The target was a DUF3168 domain-containing protein from Bacteroidaceae.

Target sequence: MSLSVAEHILSRMNLSEELKVKVGDRMYPVALSAETKFPFICYERTSVSPLRTKDIRSGEDAVTVDVFVFSDNYKESVQVAEMVRKTLDCTGGIYSTFQVTECYMEDAMESFSENVYMQQLVFNLTTTSV

Starting minibinder sequence: SLNLSPAEIRDYERRLREAQAELRRLEAEMREAFARDAAAGLSEAVQFRRRHPYRKQRGPIILEIFLLPMILQAAAQ

Here is the predicted structure of the unmutated complex.
Amino acid sequence: MSLSVAEHILSRMNLSEELKVKVGDRMYPVALSAETKFPFICYERTSVSPLRTKDIRSGEDAVTVDVFVFSDNYKESVQVAEMVRKTLDCTGGIYSTFQVTECYMEDAMESFSENVYMQQLVFNLTTTSV
Amino acid sequence: SLNLSPAEIRDYERRLREAQAELRRLEAEMREAFARDAAAGLSEAVQFRRRHPYRKQRGPIILEIFLLPMILQAAAQ
Repeated sequence: MSLSVAEHILSRMNLSEELKVKVGDRMYPVALSAETKFPFICYERTSVSPLRTKDIRSGEDAVTVDVFVFSDNYKESVQVAEMVRKTLDCTGGIYSTFQVTECYMEDAMESFSENVYMQQLVFNLTTTSV
Repeated sequence: SLNLSPAEIRDYERRLREAQAELRRLEAEMREAFARDAAAGLSEAVQFRRRHPYRKQRGPIILEIFLLPMILQAAAQ
């Protein structure tokens, strides 16, 4: 079920020792509870589109996930974002109800406000039901 | 810790409400635009590229929605 793509994001990020050194367990979905420490990561599924080919239903979904890195230090925000890209870009995985056949980074953007740096990484995933 | 005057607290609270409202308006715009593109039969690649400006607008709003509660919570300590 492609709506559970967070399982791919979390399982990949948990495999990265360098990322865990920086953010520990501070990897949160969409909404952030207060009182977290920098750096930390948030992720959000922003769209799901069933892929249609000449067949009416291909069984594949195109899924977009944003991964946000927050830090009070610019260099750290970039370093952590690069670690996220390294662990997610060009990856796939098999999970209990779905498979990710493709995951790649399409775009990256920066924002800054109130002494907080944010790196926004946009990932495209292709998923199928298992 | 952060020492904010009552006026500053009210200003941060207003900014948060405005960012939340702006996000809702942007997401409604996105849903309508994406639905029109799909109904028009645009390819998946074209539809994907047309989403980029919305993602670019959305990022700064998300940052505000995240950080303003942190500032307000720190001020309440």

All structures and binding effects described here were computed, and would need experiments to confirm them.

The first variant made the substitutions R58M/P60I in the starting binder, the initial working design. R58 had formed salt bridges with target E44 and D66, and P60 had grazed target S111. Predicted affinity was lower. M58 only brushed target T46, I60 stayed at the edge of S111, and binder E64 lost its hydrogen bond to target S113. Leaving the acidic pair without a positive partner was the likely cost.

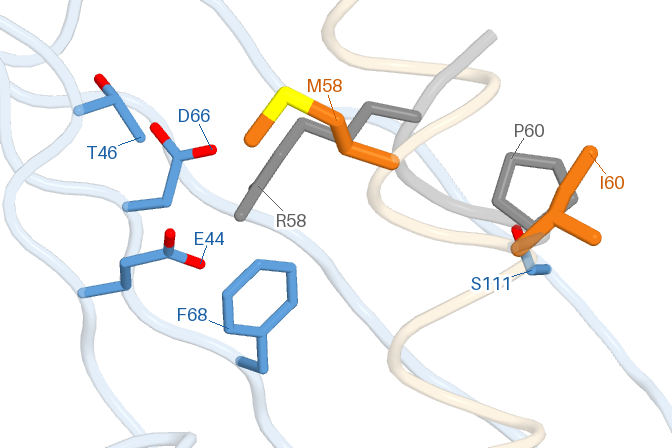
R58M/P60I near target E44, T46, D66 and S111, with old side chains gray, new ones orange and target residues blue. Each close-up shows one of several predicted models, with close polar atoms joined by dashes; the text goes by what most predictions agree on, which may be fewer bonds.

P60D/F66Y changed the proline beside target S111 and a phenylalanine resting against target F40 and F70. It was predicted to be a far better binder and became the working design. D60 hydrogen-bonded to S111, and Y66 extended the ring's contacts to target F38 and V116. Binder K56 gained a hydrogen bond to the target E110 backbone, while binder E44 came near the like-charged target E106. Both the new polar bonds and the fuller aromatic packing may have helped.

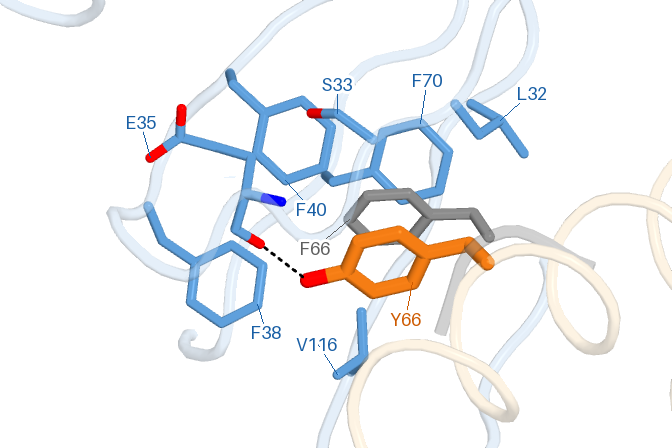
F66Y with target E35, F38, F40, F70 and V116.

Y66L/L67N replaced that tyrosine, set among target F38, F40, F70 and V116, and a leucine lying against target S113, E114 and V116. Relative to the working design, it weakened the modelled interaction. L66 reached only F40 and F70, while N67 hydrogen-bonded to the S113 backbone and still touched E114 and V116. The new bond apparently could not offset thinner coverage of the aromatic patch.

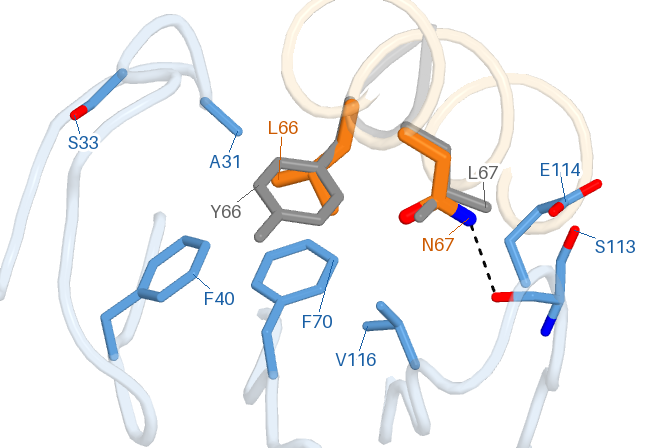
Y66L/L67N with target F40, F70, S113, E114 and V116.

R58V/G59I altered the arginine paired with target E44 and D66 and a glycine that skimmed target S111, M118 and Q120. Computed affinity was far below that of the working design. The binder could not be placed reliably, so its new contacts were unknown. Lost charge pairing and crowding at the glycine site were both plausible causes.

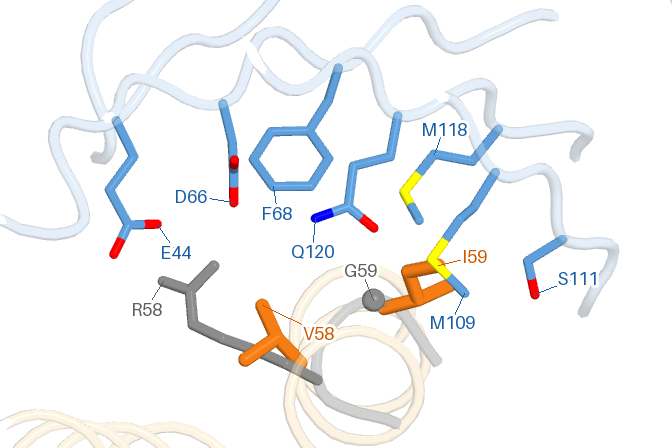
R58V/G59I with target E44, D66, S111, M118 and Q120.

M70S shortened a methionine that had only marginal contact with target T36. The prediction marked it as probably neutral. S70 made similarly faint contact with target A34, suggesting that this position contributed little.

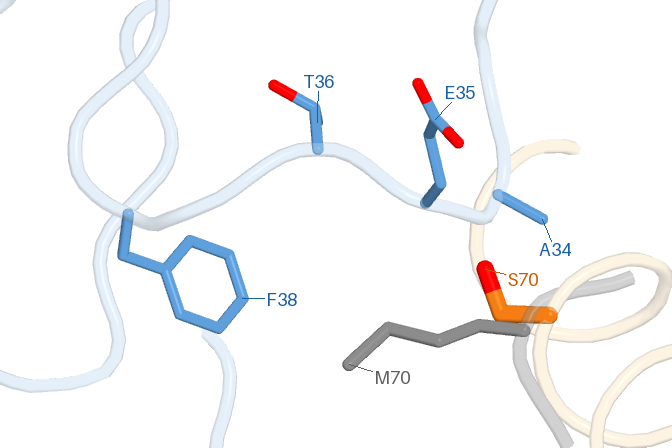
M70S with target A34, E35, T36 and F38.

In K56Q/R58K, the original lysine had lain against target M109 and bonded to the E110 backbone, and the arginine had bridged target E44 and D66. The modelled interaction was neither stronger nor weaker. Q56 kept the old contacts and added a hydrogen bond to target S111, K58 kept the salt bridges, and binder R55 gained one with target D107. Lysine seemingly supplied the charge needed at position 58.

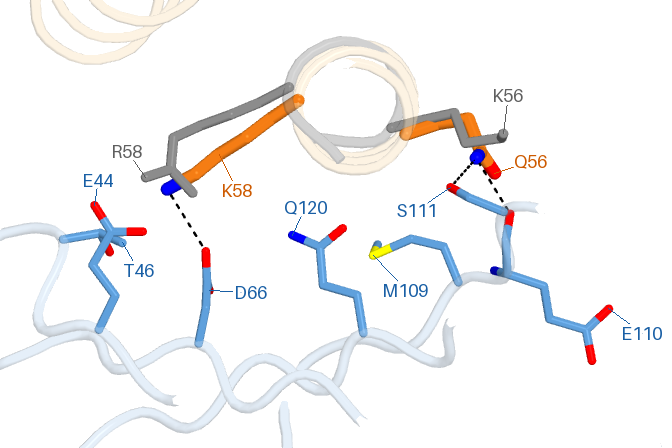
K56Q/R58K with target E44, D66, M109, E110 and S111.

E44Q neutralized the binder glutamate that sat near target E106. Predicted affinity stayed about the same. Q44 had no persistent contact with the target, and any repulsion it relieved had probably been mild.

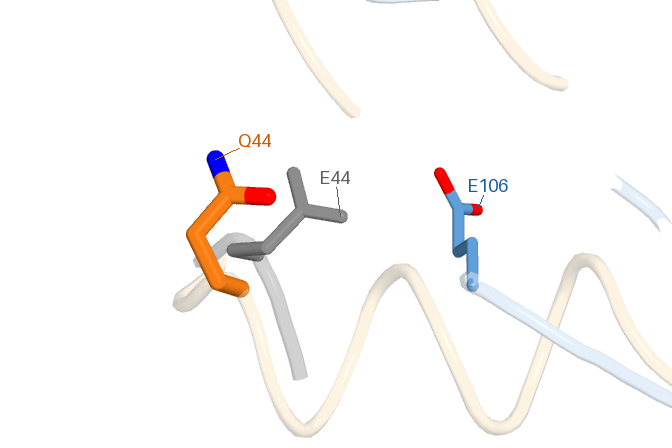
Binder E44Q with target E106.

I65T changed an isoleucine that had no stable contact with the target. It was computed to be a roughly neutral substitution. T65 did not engage the target either, which probably explained the tolerance, although binder L63 lost contact with target V116.

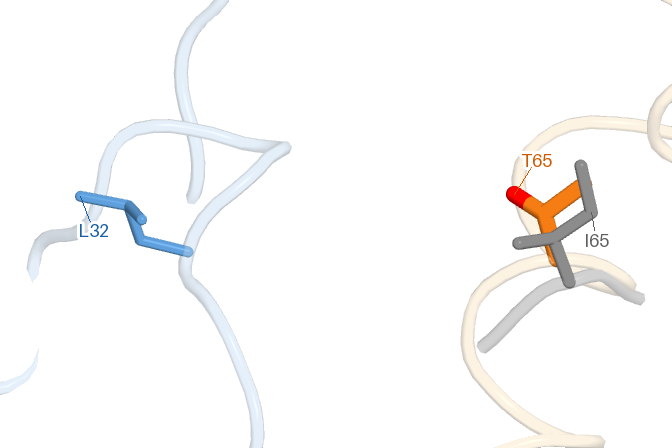
I65T with target L32.

M70F/Q73E replaced the methionine grazing target T36 and a glutamine resting on target A34. Relative to the working design, predicted binding was essentially unchanged. F70 settled against A34 and T36, whereas E73 made no lasting contact. Either the two effects cancelled or this part of the target loop offered little to gain.

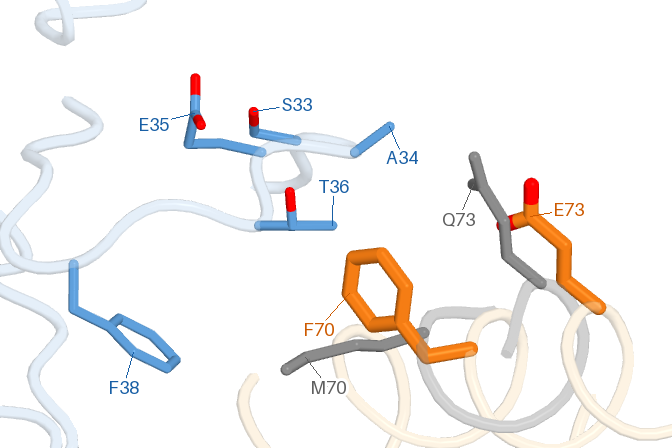
M70F/Q73E with target S33, A34, E35 and T36.

R55V removed an arginine that formed a salt bridge with target E106 and lay across target M109 and V122. The variant's computed affinity was about that of the working design. V55 retained only M109, and binder H52 lost its packing against target D107. Despite its well-connected appearance, this arginine seemed dispensable.

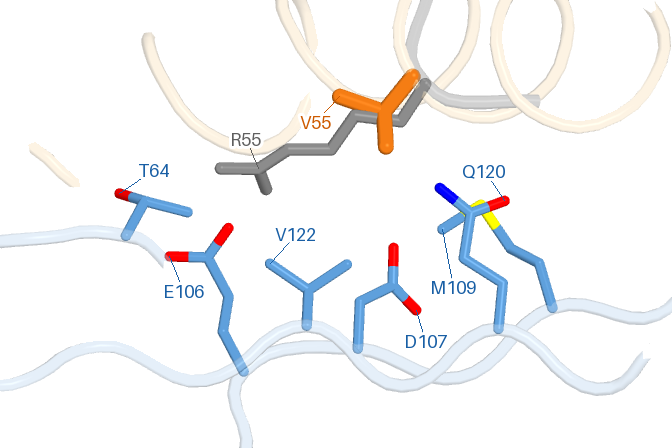
R55V with target E106, D107, M109 and V122.

R58K, this time on its own, replaced the arginine paired with target E44 and D66. It was predicted to be a roughly neutral change. K58 held the same salt bridges, binder R55 gained one with target D107, and binder F48 lost contact with target E106. The acidic pair appeared to need a positive charge within reach, whether from arginine or lysine.

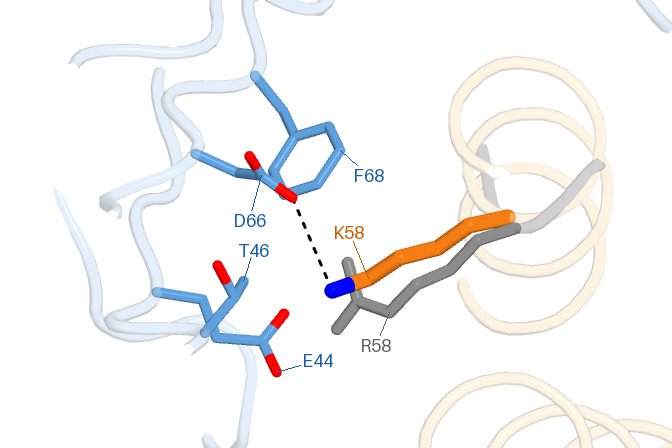
R58K with target E44, T46, D66 and F68.

H52N exchanged a histidine that both hydrogen-bonded to target D107 and pressed against it. The variant was predicted to be a worse binder. N52 scarcely reached D107, and binder E44 no longer sat near target E106. The shorter asparagine probably could not reproduce the ring's combination of hydrogen bonding and close fit.

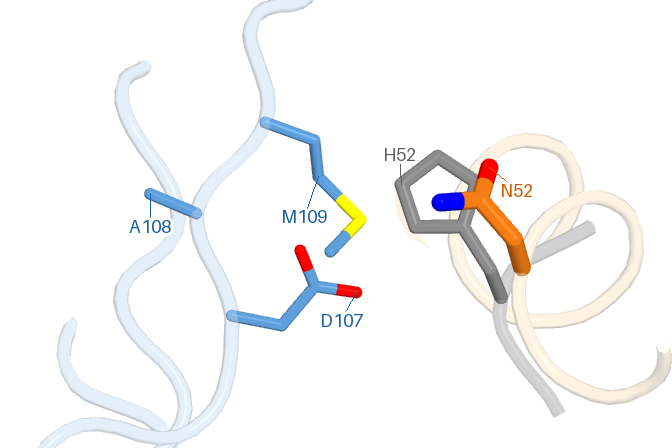
H52N with target D107, A108 and M109.

R55H/I62W changed the arginine on target E106, M109 and V122, along with an isoleucine against target F68. It made the modelled interaction weaker. H55 lost the salt bridge, kept M109 and V122, and bonded through its backbone to target Q120. W62 spread over target V30, A31, C42, F68 and F70 and hydrogen-bonded to target E44, while binder R58 picked up target T46. Because R55V had tolerated losing the same bridge, the bulky tryptophan was the likelier cause, though the contacts alone did not explain the decline.

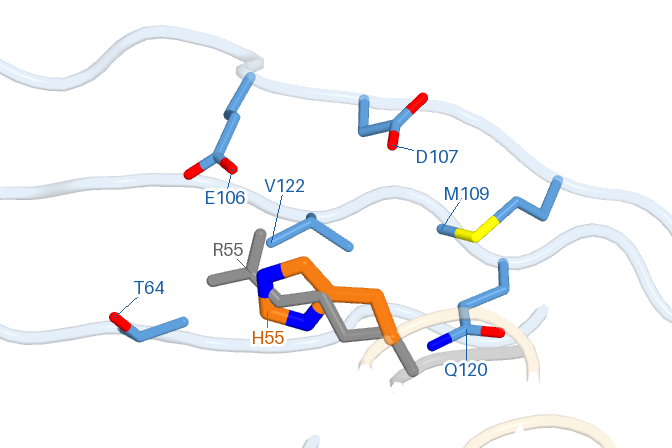
R55H with target E106, M109, Q120 and V122.

R51Y/G59D replaced an arginine salt-bridged to target E106 and the glycine close to target S111, M118 and Q120. Predicted affinity fell far below that of the working design. Y51 found no stable partner, D59 pressed against target M109 and Q120, and binder H52 lost its hydrogen bond to target D107. Elsewhere, binder R55 paired with D107 and binder M70 met target L32. A charged side chain in the glycine's narrow space may have shifted the helix, but the lost R51 bridge could also have mattered.

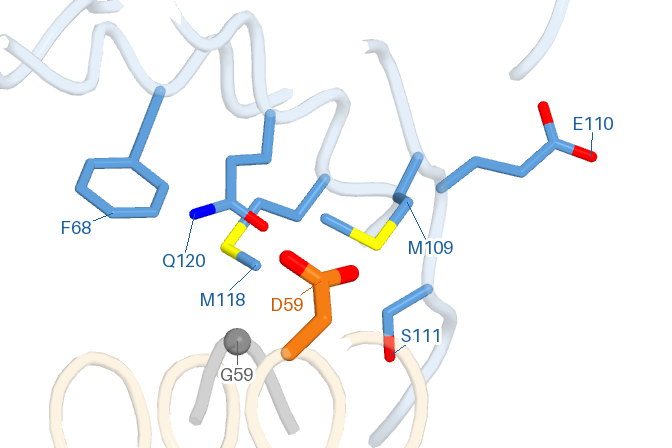
G59D with target M109, S111, M118 and Q120.

I62L/M70L put leucines in place of the isoleucine on target F68 and the methionine at the edge of target T36. The change was predicted to be about neutral. L62 held the F68 contact and L70 leaned on target A34. An aliphatic side chain of the same size appeared sufficient at position 62.

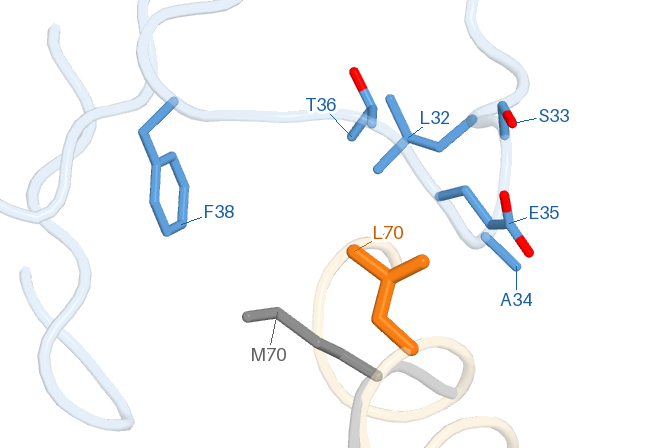
M70L with target L32, A34, T36 and F38.

F48A trimmed a phenylalanine lying against target E106 and D107. It strengthened the predicted interaction and was carried into the working design. A48 touched only E106. The contacts gave no clear reason for the gain, though a large nonpolar ring may have suited these acidic residues poorly by shielding them from water.

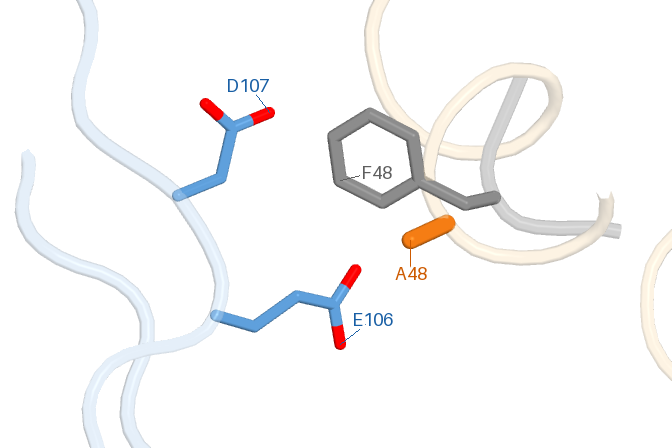
F48A with target E106 and D107.

L67I/P69R changed the leucine against target S113, E114 and V116 and a proline with no consistent target contact. Computed affinity was higher than that of the working design, and both substitutions were kept. I67 touched only E114, R69 lay against target L32, and binder Y66 renewed its contacts with target F38 and V116. Removing a proline may have regularized the helix and seated the tyrosine better, although neither substitution was tested alone.

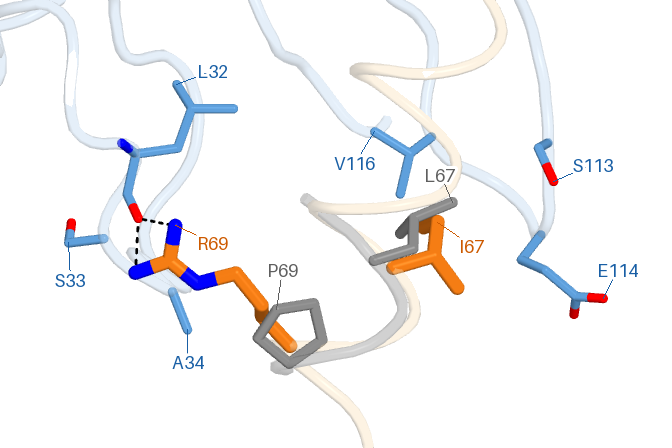
L67I/P69R with target L32, S113, E114 and V116.

The best design overall carried F48A/P60D/F66Y/L67I/P69R and was predicted to bind far better than the start, with a confidently modelled interface.

Final sequence: SLNLSPAEIRDYERRLREAQAELRRLEAEMREAFARDAAAGLSEAVQARRRHPYRKQRGDIILEIYILRMILQAAAQ

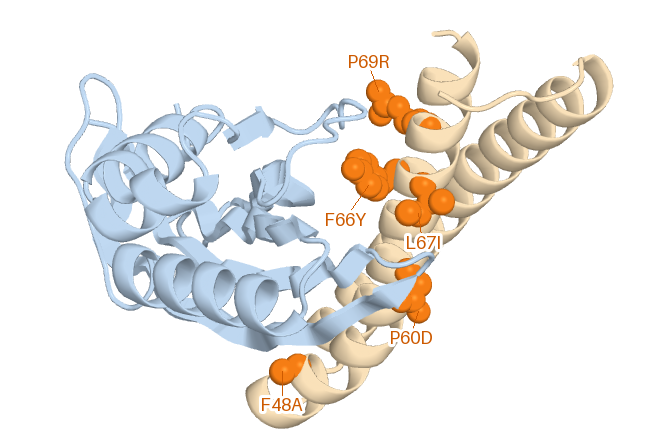
The final complex, with the target pale blue, the binder pale orange and side chains that differ from the start as orange spheres.

The predictions favored a binder whose second helix matched both the hydrophobic and the polar parts of the target's strands. On the hydrophobic side, that meant tyrosine at binder position 66 against target F38, F40, F70 and V116, and a medium aliphatic residue at 62 against target F68. Binder L63, never varied, covered target F70, M118 and their neighbors. Isoleucine at 67 with arginine at 69 suited the flanking loops.

On the polar side, they favored arginine or lysine at binder position 58 for target E44 and D66, histidine at 52 for target D107, and aspartate at 60, introduced together with Y66, for target S111. Beside target E106, alanine was preferred to phenylalanine at 48, and binder R51 was retained. Binder positions 44, 55, 56, 65, 70 and 73 each tolerated at least one substitution. The changes to avoid, each seen only in paired substitutions, were losing the positive charge at 58 or 51, replacing glycine at 59, placing tryptophan at 62 and removing the aromatic ring at 66.